Designing a nanobody against a receiver domain

The target was the cyclic-phosphate processing Receiver domain-containing protein from the PVC group.

Target sequence: MKKILMLEDSEGRLMAFRNAVSHLPNLELVVWHDAFQMMKELPEHLPTASLISLDHDLMPQKGATADPGSGLDVAGFLVKQKPVCSVIVHTTNFEKGWAMINELSYAKWDVHRAAPAGMGESWVLDSWLPMARRLLGFDREG

Starting nanobody, numbered sequentially along the chain: QVQLVESGGGLVQAGGSLRLSCAASGSLVSRNNVGWYRQAPGKQRELVAAIFIDGIAEYADSVKGRFTLSRDNAKNTVYLQMNSLKPEDTAVYYCNVPRRGGYWGQGTQVTVSS

Backbone model:
Amino acid sequence: MKKILMLEDSEGRLMAFRNAVSHLPNLELVVWHDAFQMMKELPEHLPTASLISLDHDLMPQKGATADPGSGLDVAGFLVKQKPVCSVIVHTTNFEKGWAMINELSYAKWDVHRAAPAGMGESWVLDSWLPMARRLLGFDREG
Amino acid sequence: QVQLVESGGGLVQAGGSLRLSCAASGSLVSRNNVGWYRQAPGKQRELVAAIFIDGIAEYADSVKGRFTLSRDNAKNTVYLQMNSLKPEDTAVYYCNVPRRGGYWGQGTQVTVSS
Repeated sequence: MKKILMLEDSEGRLMAFRNAVSHLPNLELVVWHDAFQMMKELPEHLPTASLISLDHDLMPQKGATADPGSGLDVAGFLVKQKPVCSVIVHTTNFEKGWAMINELSYAKWDVHRAAPAGMGESWVLDSWLPMARRLLGFDREG
Repeated sequence: QVQLVESGGGLVQAGGSLRLSCAASGSLVSRNNVGWYRQAPGKQRELVAAIFIDGIAEYADSVKGRFTLSRDNAKNTVYLQMNSLKPEDTAVYYCNVPRRGGYWGQGTQVTVSS
């Protein structure tokens, strides 16, 4: 079982992500909309994680009043952990995306970038999915 | 011991151009993400541009359209072309490679007179 741990709160992106990975065999996509909840649950998921994909900017969920945190908060948690898999930073937030990449790279995580571009969510199929497939080992490339 | 070296700073009139270079021995610049920061007197250091290992460059809104990053892997050098300079661009400019604890240059002064 391959497992992707994802921080993302956009319904449109999530639909695109689920569609993109739906044809991959034996894959679980675990999604958090809230950084602090993700950090709380990460210890139980990290030992079996195959890939992590992080946005930065989050909005409170409907009905919530608490700050959902950000991808930078999750990156701060991950830098205290032993690297276990590759990380994709998929945010459009230039300054914070750069900060996340720096922090993770300094902590020796294998970090990559696939950011939204073009119209709608086509970047998920055009950029993110080829990268994710390679990092998950579905391609025959060594 | 590897060092990053910025060069190309100087005094220029508003509306003018400068080209900064960030170079290192070895492959440090050609095999890593490279960021450019600037720090004006009394201000916090701010990220202005970054070029990623895949060749894509991104820019802060304050410089987008005026600054262009490029990478010459054969020379292990990153260039920051700064056009249409404004007095507000006056700062010490630093290049940064975040790998292995981060590498920083000594900075190069850019002064834009009105």

All structures and binding effects described here were predicted by computer, not measured in a laboratory.

1. We begin with N33→H/I53→K. The nanobody's N33, in CDR1, rested against target W98, while I53, in CDR2, had no lasting contact. Predicted affinity rose sharply, and this mutant became the working design. H33 kept W98, reached target I101 and V111, and hydrogen-bonded to the V111 backbone. K53 bonded to that backbone too, leaned on target H112 and formed a salt bridge with target D110. The neighbouring D54 now engaged target H112, M131 and the R113 backbone. Together, the swaps probably anchored both loops to the target's strand.

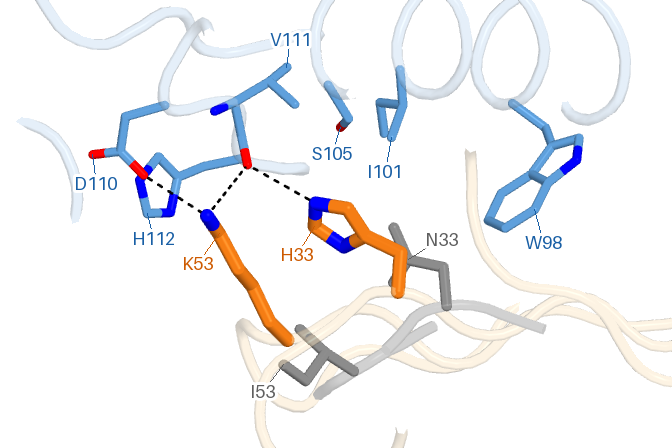
N33→H/I53→K near target W98, I101, D110, V111 and H112, with old side chains gray, new ones orange and target residues blue. In every panel, a dashed line is a polar contact in that particular model; the discussion ignores those that don't recur across predictions.

2. Next came G35→D/Y59→L, at residues that only grazed target W98 and F94, respectively. The pair was predicted to be severely damaging. The model could not place the mutant with confidence, so there were no new contacts to interpret. A charged side chain may fit poorly where glycine sat beside W98, but the swaps were not separated.

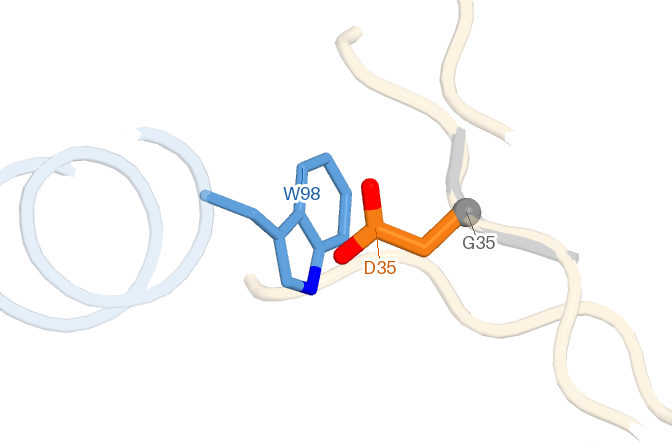
G35→D beside target W98, with the mutant laid onto the earlier design's pose.

3. In V34→L/D54→G, the valine only brushed target W98. The aspartate hydrogen-bonded to target H112 and the R113 backbone, touched M131 and made a salt bridge with R134. The mutant was more likely to bind, by the model, and became the working design. G54 lost those contacts, L34 remained marginal, and the nanobody's A60 settled against target F94. The contacts do not readily explain the gain, though leucine may have improved the nanobody's internal packing.

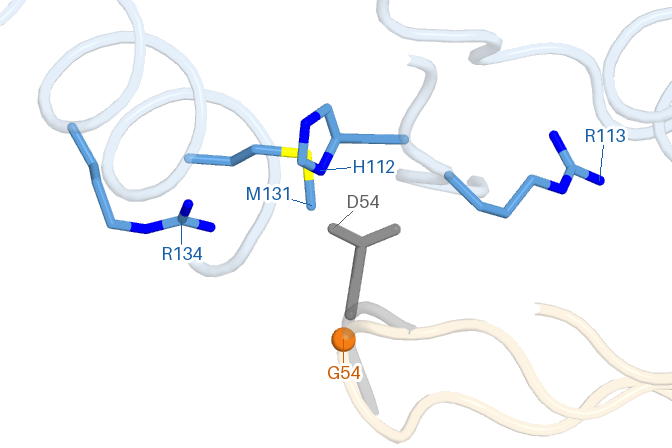
D54→G near target H112, R113, M131 and R134.

4. L34→S/P98→D replaced that leucine, at the fringe of target W98, and a CDR3 proline lying against target W98, N102 and S105. Predicted affinity fell steeply. S34 stayed marginal, and D98 kept only a hydrogen bond to S105. That bond was probably poor compensation for the proline's snug fit, and the small polar serine may have added to the cost.

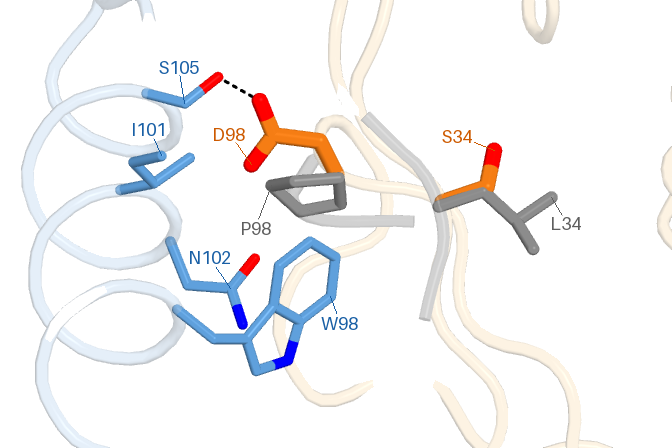
P98→D/L34→S near target W98, I101, N102 and S105.

5. L34→D/F52→L changed the same leucine along with a CDR2 phenylalanine that touched target W98, I101 and R113. This was predicted to diminish binding. The pose shifted, L52 traded I101 for target H112, and D34 made no lasting contact. The nanobody's H33 and Y37 lost their hydrogen bonds to target V111 and W98, although others formed elsewhere. Its E46 also came close to the like-charged target E95. Either swap might have unsettled the fit.

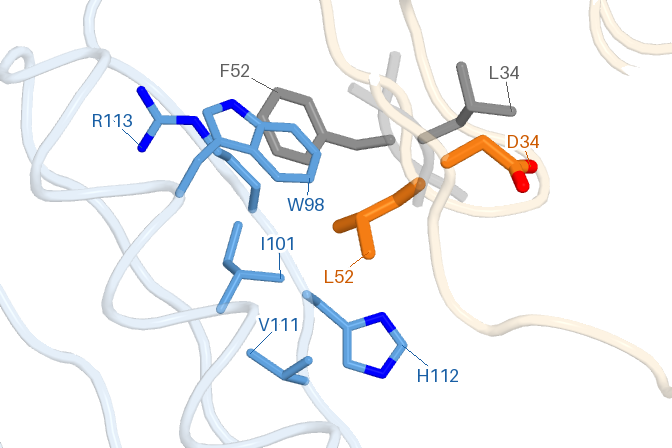
F52→L/L34→D near target W98, I101, V111, H112 and R113.

6. F52→L/Y59→I again removed the ring that met target W98, I101 and R113, this time with the tyrosine at the edge of target F94. The result was a large predicted loss. L52 retained W98 and R113 but again missed I101, while I59 stayed peripheral. Leucine seemed too small to fill the ring's place, though it was never tested alone.

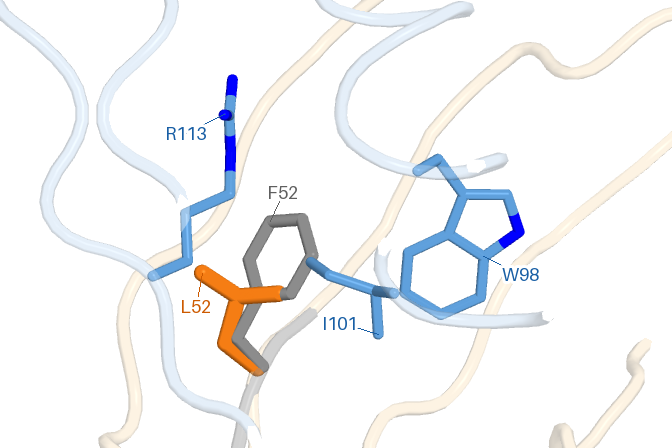
F52→L near target W98, I101 and R113.

7. P98→M/R100→L altered CDR3, where the proline met target W98, N102 and S105 and the arginine skimmed target Y106. By the model, this mutant was far less likely to bind. M98 lost S105, L100 had no stable partner, and the nanobody's H33 no longer rested on target V111. A flexible methionine may have failed to hold the loop as proline did.

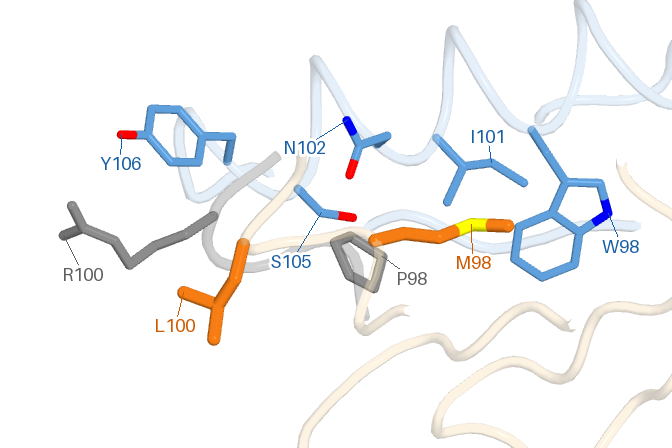
P98→M/R100→L near target W98, I101, N102, S105 and Y106.

8. Y59→K/P98→M paired the same proline swap with a change to the tyrosine bordering target F94. Predicted affinity dropped sharply. K59 remained peripheral, yet M98 kept all the proline's partners and added target I101. Contacts alone did not explain this loss. Proline's rigidity may have mattered more than reach, which would fit every replacement tried there.

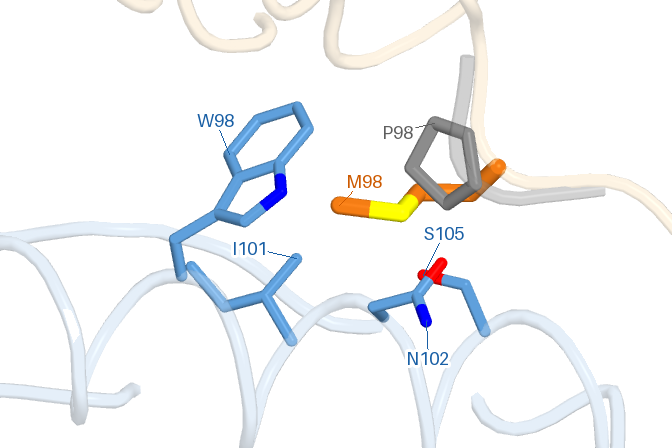
P98→M near target W98, I101, N102 and S105.

9. G54→D/R100→Q changed a glycine with no lasting contact and the arginine that skimmed target Y106. The combination was predicted to be advantageous and became the working design. D54 recovered its hydrogen bonds to target H112 and R113, its contact with M131 and its salt bridge with R134. The nanobody's I56 also met R113, while Q100 made no lasting contact. Aspartate plausibly suited this basic patch, but mutant 3 had gained while losing it, so the accompanying swaps may have mattered in both cases.

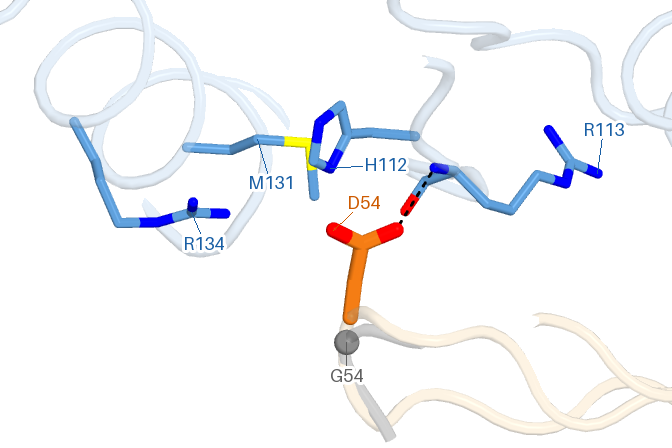
G54→D near target H112, R113, M131 and R134.

10. In H33→M/K53→L, the histidine touched target W98, I101 and V111 and bonded to the V111 backbone, while the lysine engaged target D110 and H112. A large predicted loss followed. M33 kept only W98 and I101, L53 lost its partners, and the nanobody's D54 let go of H112. These nonpolar side chains could supply neither the hydrogen bond nor the salt bridge, which probably loosened the hold on the strand.

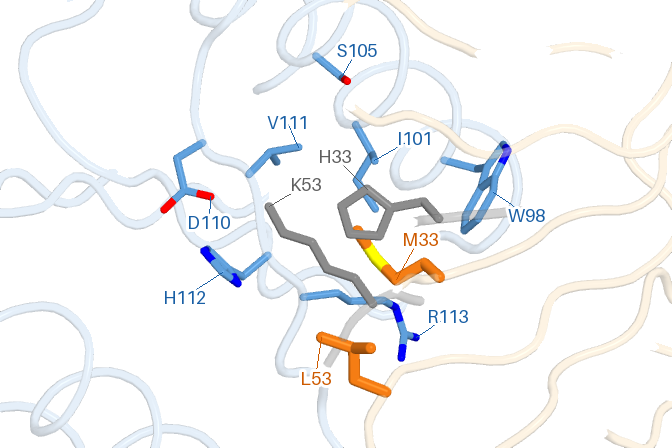
H33→M/K53→L near target W98, I101, D110, V111 and H112.

11. H33→D/L34→V exchanged that histidine, spanning target W98, I101 and V111, and the leucine that brushed W98. It was predicted to diminish binding greatly. D33 touched only W98, and V34 stayed marginal. The nanobody's K53 lost target D110 and H112, and D54 lost its hydrogen bond to H112. Aspartate was probably too short, and its charge ill suited to the hydrophobic surroundings.

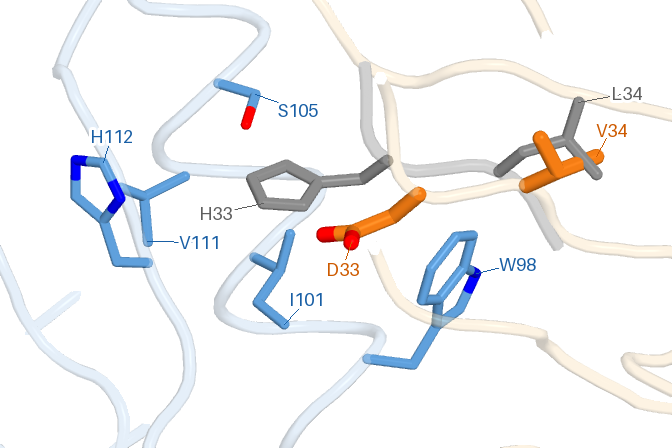
H33→D/L34→V near target W98, I101, V111 and H112.

12. H33→N/L34→V returned the same positions, facing target W98 and its surroundings, to their starting residues. Predicted affinity fell a long way. N33 reached only W98, and the nanobody's P98 slipped off target S105. Since asparagine is neutral, charge alone seemed unlikely to explain the previous result. Histidine's reach and backbone bond probably mattered, although valine could have contributed both times.

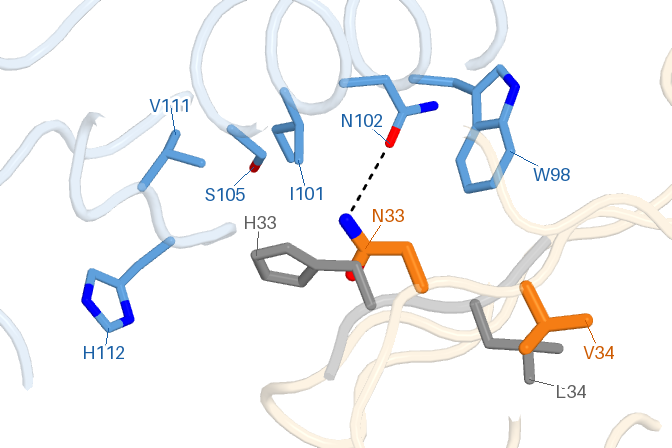
H33→N/L34→V near target W98, I101, N102, S105 and V111.

13. Y59→R/G101→Y involved residues in slight contact with target F94 and Y106, respectively. The pair was predicted to be tolerated, with essentially no change, and the working design was retained. R59 still grazed F94, Y101 brushed target N102, and the nanobody's D54 lost its salt bridge with target R134. Both positions apparently had room for change, suggesting that earlier losses involving Y59 owed more to the accompanying swaps.

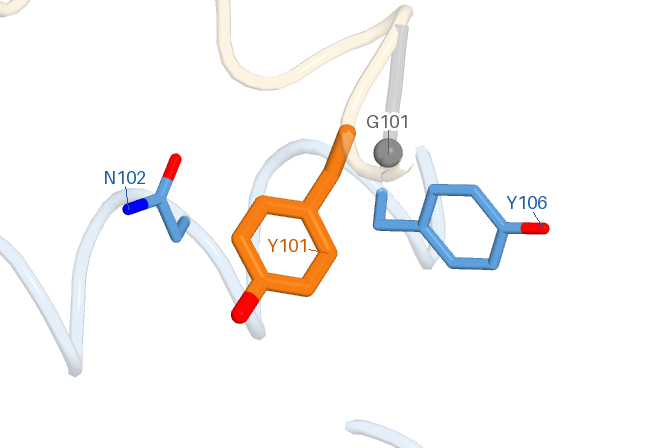
G101→Y near target N102 and Y106.

14. F52→G/D54→W replaced the ring against target W98, I101 and R113 and the aspartate engaging target H112, R113, M131 and R134. The model predicted heavy damage to binding. G52 scarcely reached W98, and W54 touched only H112. The nanobody's Y37 switched its hydrogen bond from target W98 to N102, and its P98 lost W98. Removing one ring probably left a gap that a ring elsewhere could not fill.

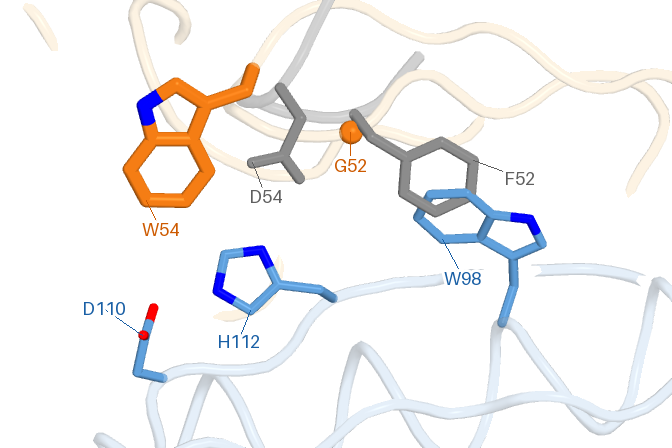
D54→W/F52→G near target W98, D110 and H112, with the old binder laid onto the new pose.

15. L34→S/D54→H changed the leucine bordering target W98 and the aspartate bonded to target H112, R113 and R134. The mutant was less likely to bind, by the model. H54 merely rested against R113, S34 stayed marginal, and the nanobody's I56 and P98 lost target R113 and S105, respectively. Histidine may have suited the basic patch poorly, but glycine had been acceptable there, so losing the leucine was also a plausible cause.

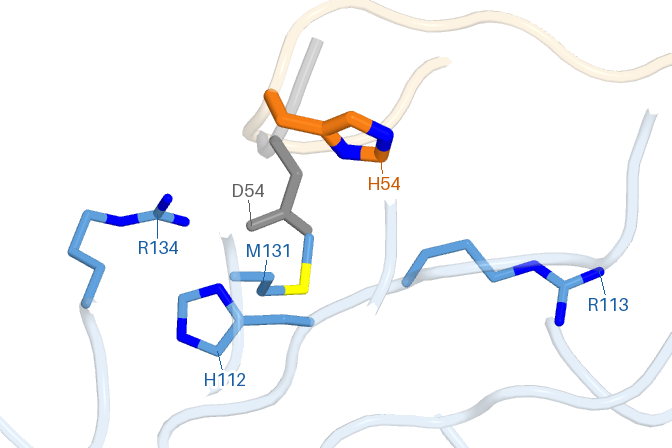
D54→H near target H112, R113, M131 and R134.

The best design overall was mutant 9, carrying N33→H/V34→L/I53→K/R100→Q. Its modelled interface was confident, and its predicted affinity was far above that of the starting nanobody.

Final sequence: QVQLVESGGGLVQAGGSLRLSCAASGSLVSRNHLGWYRQAPGKQRELVAAIFKDGIAEYADSVKGRFTLSRDNAKNTVYLQMNSLKPEDTAVYYCNVPRQGGYWGQGTQVTVSS

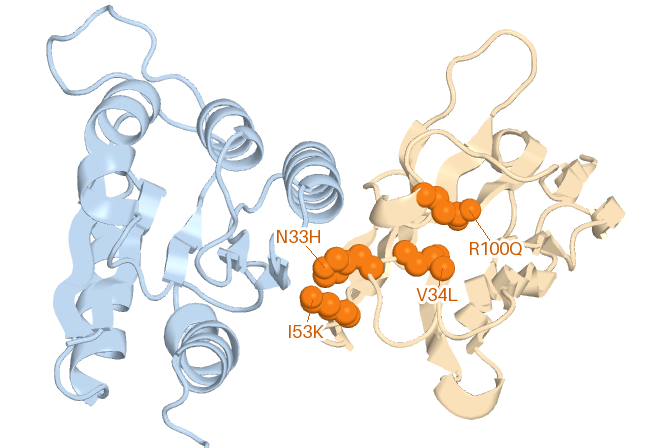
The whole final complex, with the target pale blue, the nanobody pale orange and side chains that differ from the start as orange spheres.

The predictions favored a binder that covered the target's helical face at F94, W98 and I101 while gripping the adjacent stretch from D110 to R113. On the nanobody, that meant compact nonpolar residues at L47, A50 and A60, an aromatic ring at F52, a rigid P98, and Y37 to hydrogen-bond with target W98. The grip came from H33 bonding to the target's V111 backbone, a positive K53 opposite target D110 and a negative E58 opposite target R113. The nanobody's D54 complemented target H112 and R134 but appeared dispensable, while leucine was favored at 34 despite little direct contact.

Although swaps were always tested in pairs, the predictions argued against replacing the nanobody's H33 or P98, shrinking F52, making 34 polar, removing the charge at 53, or putting a ring at 54 or an acid at 35. Its positions 59 and 101 appeared more forgiving.